Side-chain swaps in a minibinder against Rumal_0416

A phenylalanine near the target's N terminus stood out in this site, an aromatic ring on a largely acidic surface. The target was the UPF0122 protein Rumal_0416 from Oscillospiraceae, and the binder was a 66-residue helical miniprotein. All structures and binding changes here were predicted by computation, and none was confirmed by measurement.

Target: MAKSFEMYILLDLYGRLLTEKQFNIMDLYYNDDLSLGEVAAECGISRQGVHDAVKHCEKALEEYEEKLGLLKAQKAYVEELKEFKAQALDIFNECKRISLSRPIAEKTIVLLENLDSKLAEYETEEIIDEAAE

Starting binder: SMYRILRRAAVAARLYGFSRAEQIAIVRRVLKDYPPNRLADRFLRALEEDGGKSDPVEVLKKVLSQ

The predicted pose of the binder on its target:
């Protein structure tokens, strides 16, 4: 049974919407990396019961994201922050080229630091690809 | 959750320009406060096997994507 990286994210975002029993099964399977048989032994149910519960919960987590869109909204916000950072970098580079724009360059550096701090906060939740340049 | 702990450790190791050995040390230090965990062990092994080729966050992503 294959595990996707996105399922770890969805479990982190929406796991508290699952029942306590469902969450425990999913937490053991994903976060403790137990096999289906090991989860079954821990929970006192059959291996097939665990398999069916995991599949049901995976579908439920996907449906929560379809309806609530928290991950989608976070991704959109991160892309907006990257766009703002690119714009700030363009301003900073223009200031360097002209050399007479020192106060503007200093303000732009503060903006870049704030954007980088905010992006780092969201990288813990989205894992953003490294910039090509 | 262990996923959240590993994600935080990987991001921290990425941001400071550490060598692979230093990155592994950072991850082990973060994990010291938690019980032994199979997912954490897989991540540490993957960091060693990668040999510095990929950044720690990409290594984690590969471990979590089976």
């Amino acid at each position: 049974m294959a595990k996707s990286f996105e399922m770890y994210i969805l479990l982190d975002l929406y796991g508290r919407l699952l029942t306590e029993k469902q969450f425990n099964i999913m937490d053991l399977y994903y976060n403790d990396d137990l096999s289906l048989g090991e989860v079954a032994a821990e929970c006192g149910i059959s291996r097939q019961g665990v398999h069916d519960a995991v599949k049901h919960c995976e579908k439920a987590l996907e449906e929560y994201e379809e309806k609530l869109g928290l991950l989608k909204a976070q991704k959109a916000y991160v892309e907006e922050l990257k766009e703002f950072k690119a714009q700030a970098l363009d301003i900073f580079n223009e200031c360097k080229r002209i050399s007479l724009s020192r106060p503007i360059a200093e303000k732009t550096i503060v903006l870049l630091e704030n954007l980088d701090s905010k992006l780092a906060e969201y990288e813990t939740e989205e894992i953003i690809d490294e910039a090509a340049e | 959750s262990m996923y959240r702990i590993l994600r935080r450790a990987a991001v921290a190791a990425r941001l400071y320009g550490f060598s692979r050995a230093e990155q592994i040390a950072i991850v082990r230090r973060v994990l010291k406060d938690y019980p032994p965990n199979r997912l954490a062990d897989r991540f540490l092994r993957a960091l060693e096997e990668d040999g510095g080729k990929s950044d720690p966050v990409e290594v984690l992503k590969k471990v979590l994507s089976q």

Each mutant was built on the running best, initially the starting binder, and its swaps carried forward only where I say they were kept.

The first mutant swapped Leu39 to Val, Lys61 to Arg and Leu64 to Glu. Leu39 had rested on target Asp33, and the other two on target Phe5, with Leu64 also reaching target Tyr8. Judged against the running best, its predicted hold was looser. No reliable binding arrangement emerged. Putting Glu against aromatic rings was a plausible cause, though not an isolated one.

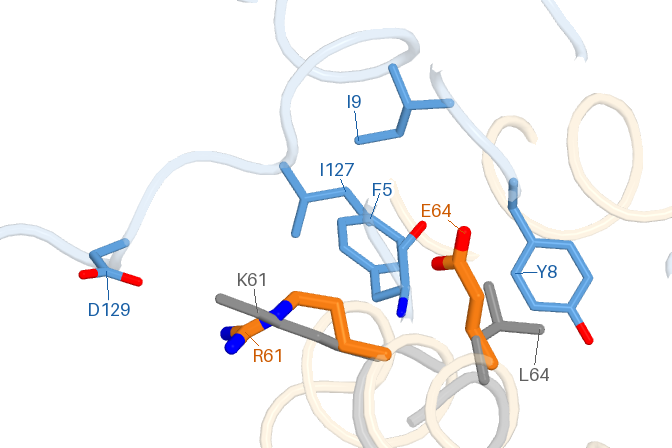
Lys61 to Arg and Leu64 to Glu overlaid on the earlier pose near target Phe5 and Tyr8, with old side chains gray, new ones orange and target residues blue. Each close-up shows one of several predicted models, with close polar atoms joined by dashes; some don't hold up in repeat predictions, and the text doesn't count them.

Next came Val30 to Ala, Lys61 to Leu and Ser65 to Asn. Val30 had no lasting target contact, Lys61 lay against target Phe5, and Ser65 grazed target Lys3 and Phe5. The trio was a predicted upgrade and was kept. Leu61 and Asn65 both sat against Phe5, and Asn65 hydrogen-bonded to its backbone. A better fit around that ring probably helped, but no swap could claim sole credit.

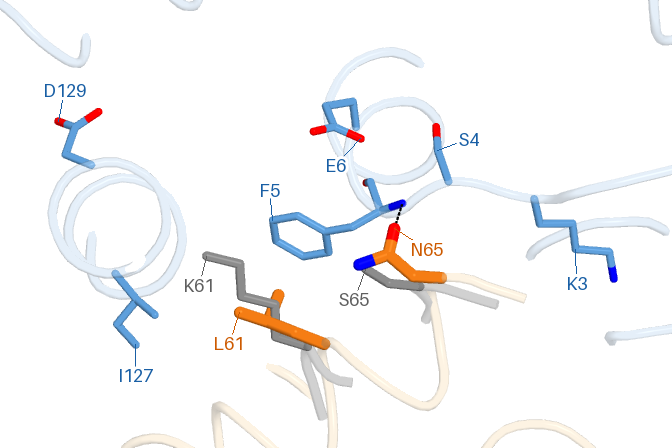
Lys61 to Leu and Ser65 to Asn near target Lys3, Phe5 and Ile127.

Ala21 to Glu changed a helix 2 residue off the interface. With this swap, the binder was expected to bind about equally well. Glu21 found no partner either, and a new salt bridge from binder Arg7 to target Glu123 brought no evident benefit.

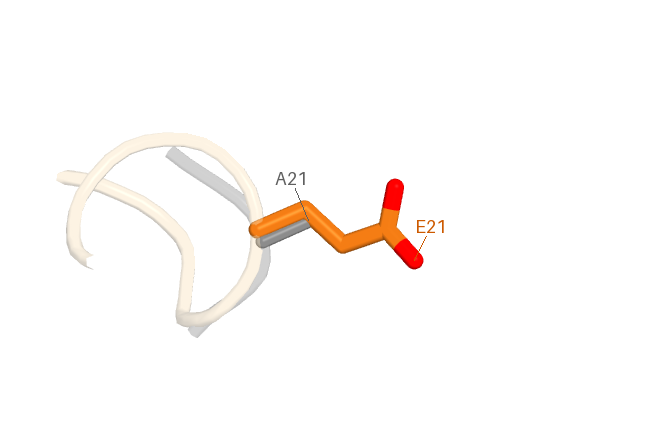
Ala21 to Glu, with no target residue nearby.

Phe18 to Ala trimmed a loop residue that had no regular target partner. The modelled hold was firmer than the running best's, so Ala18 was kept. It also stayed clear of the target, leaving the gain unexplained by contacts.

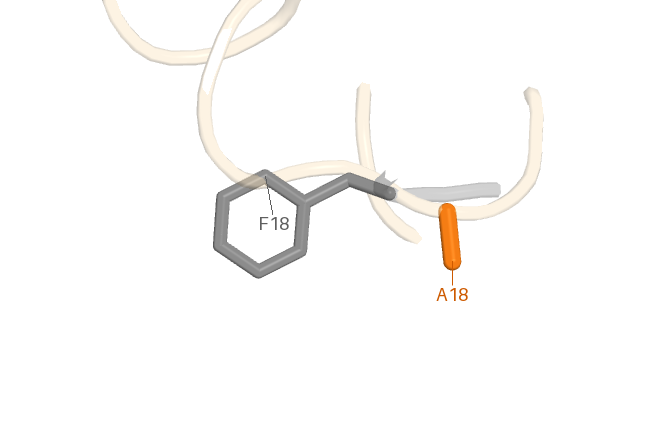
Phe18 to Ala, with no target residue nearby.

Arg7 to Met replaced a helix 1 residue that leaned on target Glu123 and Ile127 and hydrogen-bonded to target Thr124. This was a predicted downgrade. Met7 only rested on Thr124, and binder Tyr3 lost touch with target Asp12. Arginine probably suited this acidic patch because it added charge and hydrogen-bond donors to a long chain.

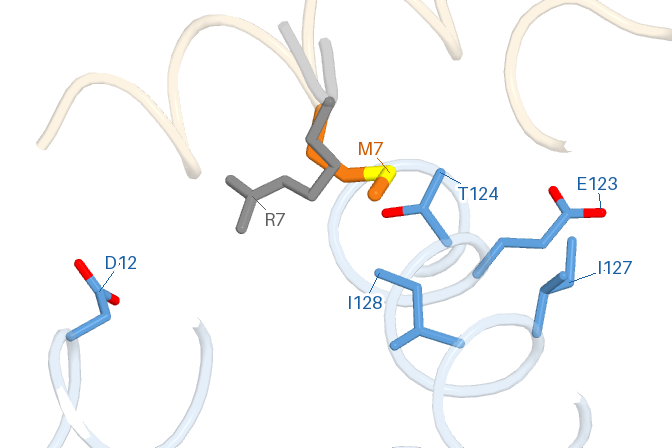
Arg7 to Met near target Asp12, Glu123, Thr124 and Ile127.

Another mutant combined Arg8 to Lys, Arg14 to Asp and Arg38 to Ile. Arg8 had no steady partner, Arg14 formed salt bridges with target Glu126 and Glu130, and Arg38 engaged target Glu38 and the Asp33 backbone. The binder was predicted to bind far worse. It could not be placed with confidence, plausibly because the salt bridges were gone and Asp14 would face other acids.

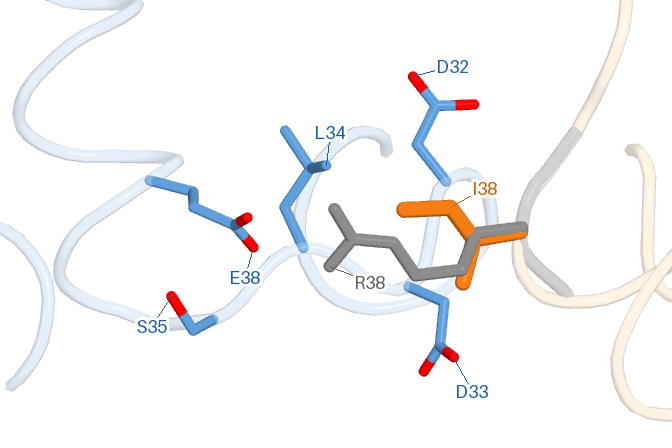
Arg38 to Ile overlaid on the earlier pose near target Asp33 and Glu38.

Arg7 to Lys came with Val11 to Leu and Val57 to Leu. On the target, Arg7 had met Glu123, Thr124 and Ile127, Val11 had brushed Glu126, and Val57 had covered Ile127 and Glu130. The computed hold was looser than the running best's. Lys7 bonded to target Thr124, Glu125 and the Glu121 backbone, Leu11 made only glancing contact, and Leu57 moved to target Glu123 and Thr124. Leaving Ile127 may have outweighed the new polar contacts.

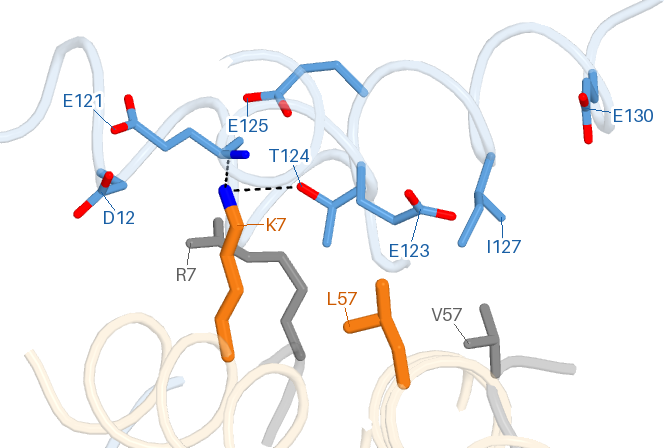
Arg7 to Lys and Val57 to Leu near target Glu123, Thr124 and Ile127.

Then came Arg8 to His, Leu39 to Ile and Leu61 to Ile. Arg8 was unpartnered, Leu39 touched target Asp33, and Leu61 nestled among target Phe5, Ile127, Glu130 and Ala131. The set was predicted to be neutral for binding. Ile39 added target Tyr8 and Asn31, Ile61 retained only Phe5, and binder Asn37 lost its hydrogen bond to target Asp32. Gains and losses may have cancelled.

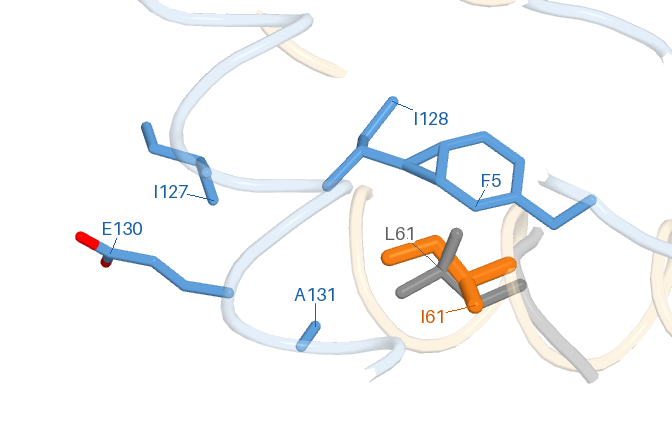
Leu61 to Ile near target Phe5, Ile127, Glu130 and Ala131.

Arg7 to Lys and Val57 to Leu returned, now with Asn37 to Gly. Arg7 and Val57 had shared target Ile127, while Asn37 hydrogen-bonded to target Asp32 and the Asn31 backbone. This binder was expected to bind worse. Gly37 held nothing, Lys7 turned to target Glu121 and Glu125, and Leu57 again left Ile127. The repeated pair looked suspect, although neither swap was tested alone.

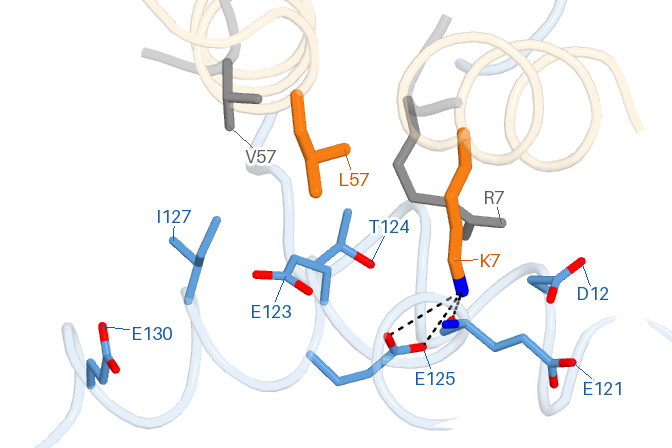
Arg7 to Lys and Val57 to Leu near target Glu121, Glu125 and Ile127.

Asp55 to Ser removed a loop's negative charge from near target Glu130. The predicted hold was neither firmer nor looser. Ser55 had no steady partner, though binder Arg7 gained a salt bridge to target Glu125. The original repulsion was perhaps mild.

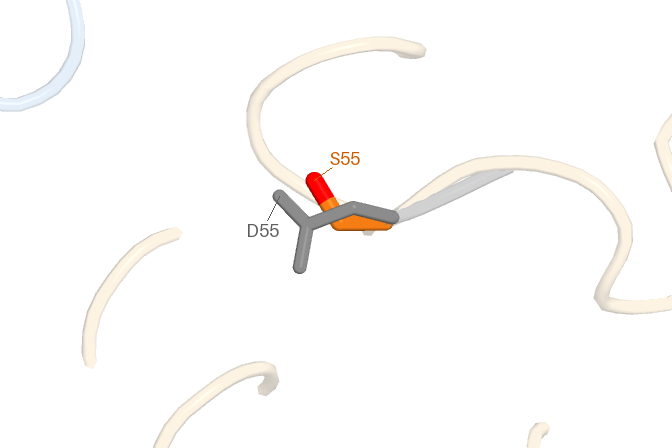
Asp55 to Ser, with the old binder overlaid on the new pose and no target residue nearby.

Tyr34 to Arg altered a loop residue that did not engage the target. It was a neutral swap for computed binding. Arg34 likewise found no partner, which probably left its charge little to do.

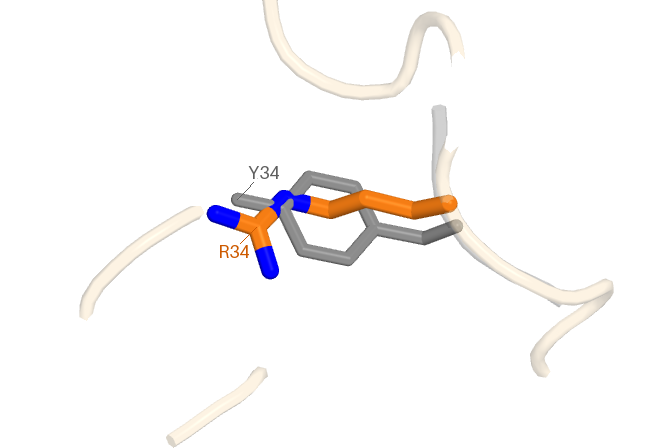
Tyr34 to Arg, with no target residue nearby.

Ser1 to His, Arg7 to Tyr and Asn65 to Leu were tried together. Ser1 had skimmed target Asp12 and Asn31, while Arg7 and Asn65 hydrogen-bonded to target Thr124 and the Phe5 backbone, respectively. The binder was predicted to bind far worse. No dependable complex resulted. Tyr7 lacked arginine's charge and the Leu65 side chain could not hydrogen-bond, so either may have contributed.

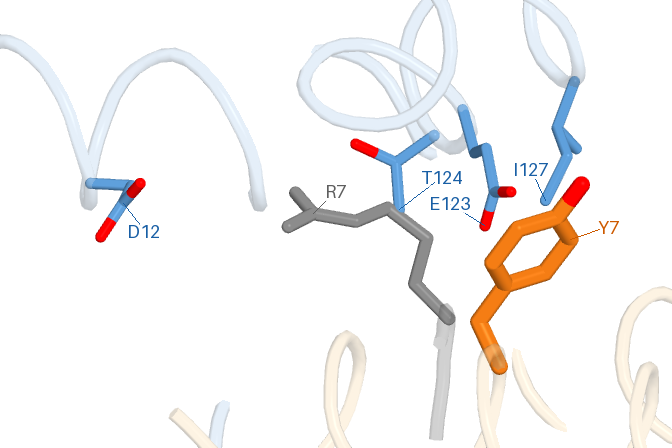
Arg7 to Tyr near target Asp12, Glu123, Thr124 and Ile127.

Tyr34 to Arg and Asp55 to Ser reappeared alongside Ser54 to Pro. Of these loop residues, only Asp55 had a notable target neighbour, Glu130. Against the running best, the modelled hold was firmer, and all three were kept. Ser55 just grazed Glu130, and the others made no lasting contact. Since the repeated swaps were each neutral alone, proline may have helped by stiffening the loop before helix 4, or the combination may have mattered.

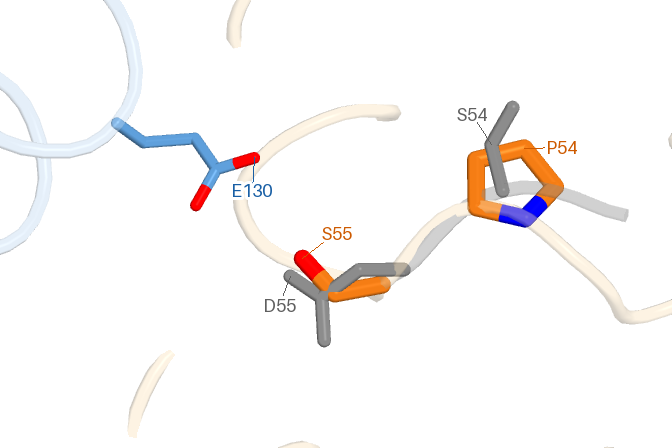
Asp55 to Ser and Ser54 to Pro near target Glu130.

Ser1 to Thr added a methyl group where the binder lightly touched target Asp12 and Asn31. It was a large predicted downgrade. Thr1 touched the same residues, while binder Arg8 lost a salt bridge to target Glu123 and Val11 left target Glu126, both recently acquired contacts. Binder Arg7 and Arg38 gained contacts, however, so the size of the drop was unexplained.

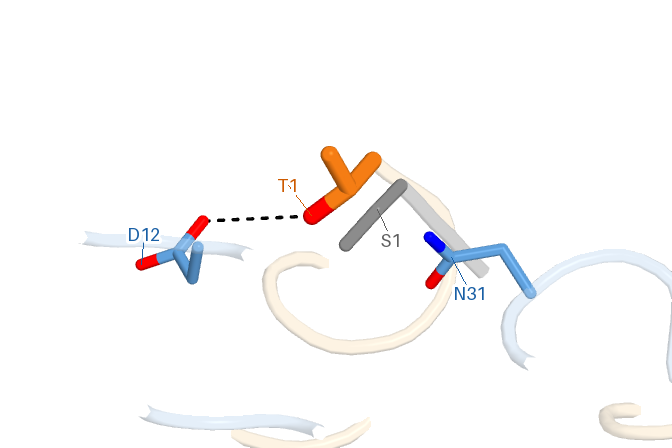
Ser1 to Thr near target Asp12 and Asn31.

Arg7 to Ile was joined by Arg38 to Leu and Leu64 to Val. Arg7 by now also paired with target Asp12, Arg38 paired with target Glu38, and Leu64 lay across target Phe5 and Tyr8. The binder was expected to bind far worse. Its placement became uncertain, plausibly through lost charge pairing and valine's shorter reach toward the rings.

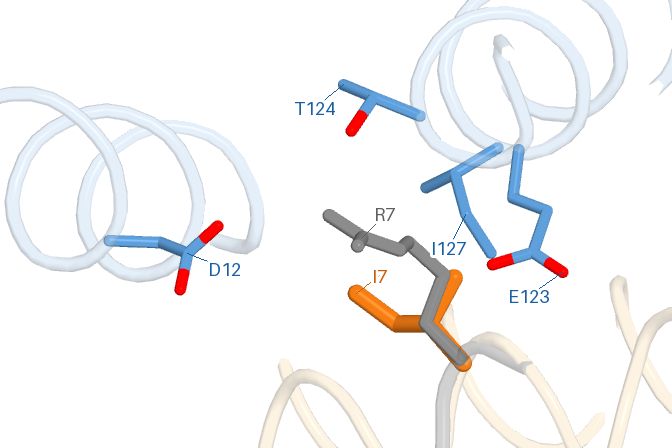
Arg7 to Ile overlaid on the earlier pose near target Asp12, Glu123 and Thr124.

Val57 to Arg, Leu61 to Lys and Asn65 to Ser reworked helix 4 and its tail. Val57 and Leu61 had covered target Ile127 and Glu130, while Leu61 and Asn65 held target Phe5. The predicted hold was far looser. The binder shifted: Arg57 met target Glu123 and Ile128, Lys61 met target Phe5 and Glu125, Ser65 lacked the backbone hydrogen bond, and binder Arg7 left target Thr124 and Ile127. Long charged chains probably fitted the nonpolar patch poorly.

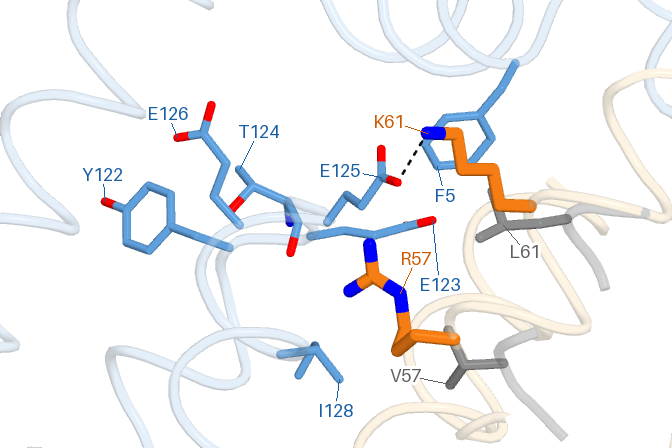
Leu61 to Lys and Val57 to Arg near target Phe5, Glu123, Glu125 and Ile128.

The overall best carried Phe18 to Ala, Val30 to Ala, Tyr34 to Arg, Ser54 to Pro, Asp55 to Ser, Lys61 to Leu and Ser65 to Asn. It had a confidently modelled interface and was predicted to bind far better than the start.

Final binder: SMYRILRRAAVAARLYGASRAEQIAIVRRALKDRPPNRLADRFLRALEEDGGKPSPVEVLLKVLNQ

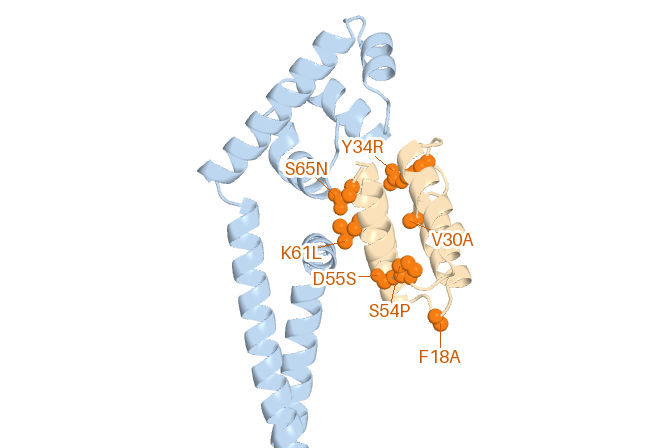
The final complex, with the target pale blue, the binder pale orange and side chains that differ from the start as orange spheres.

The predictions favored nonpolar cover for the target's hydrophobic residues: binder Val57 and Leu61 on target Ile127, Leu61 and Leu64 on target Phe5, and Tyr3 on target Tyr8 and Ile9. Around these they favored arginines facing acids, with binder Arg4 and Arg7 at target Asp12, Arg8 at target Glu123, Arg14 at target Glu126 and Glu130, Arg38 at target Glu38, and Arg42 at target Asp33. Binder Asn37, Asn65 and Gln66 added hydrogen bonds to the target's backbone.

They disfavored every mutant that replaced binder Arg7, although only Met was tested alone. They also went against Thr at binder position 1, and against combinations that removed Arg14, Arg38 or Asn65 or put charge at positions 57, 61 or 64.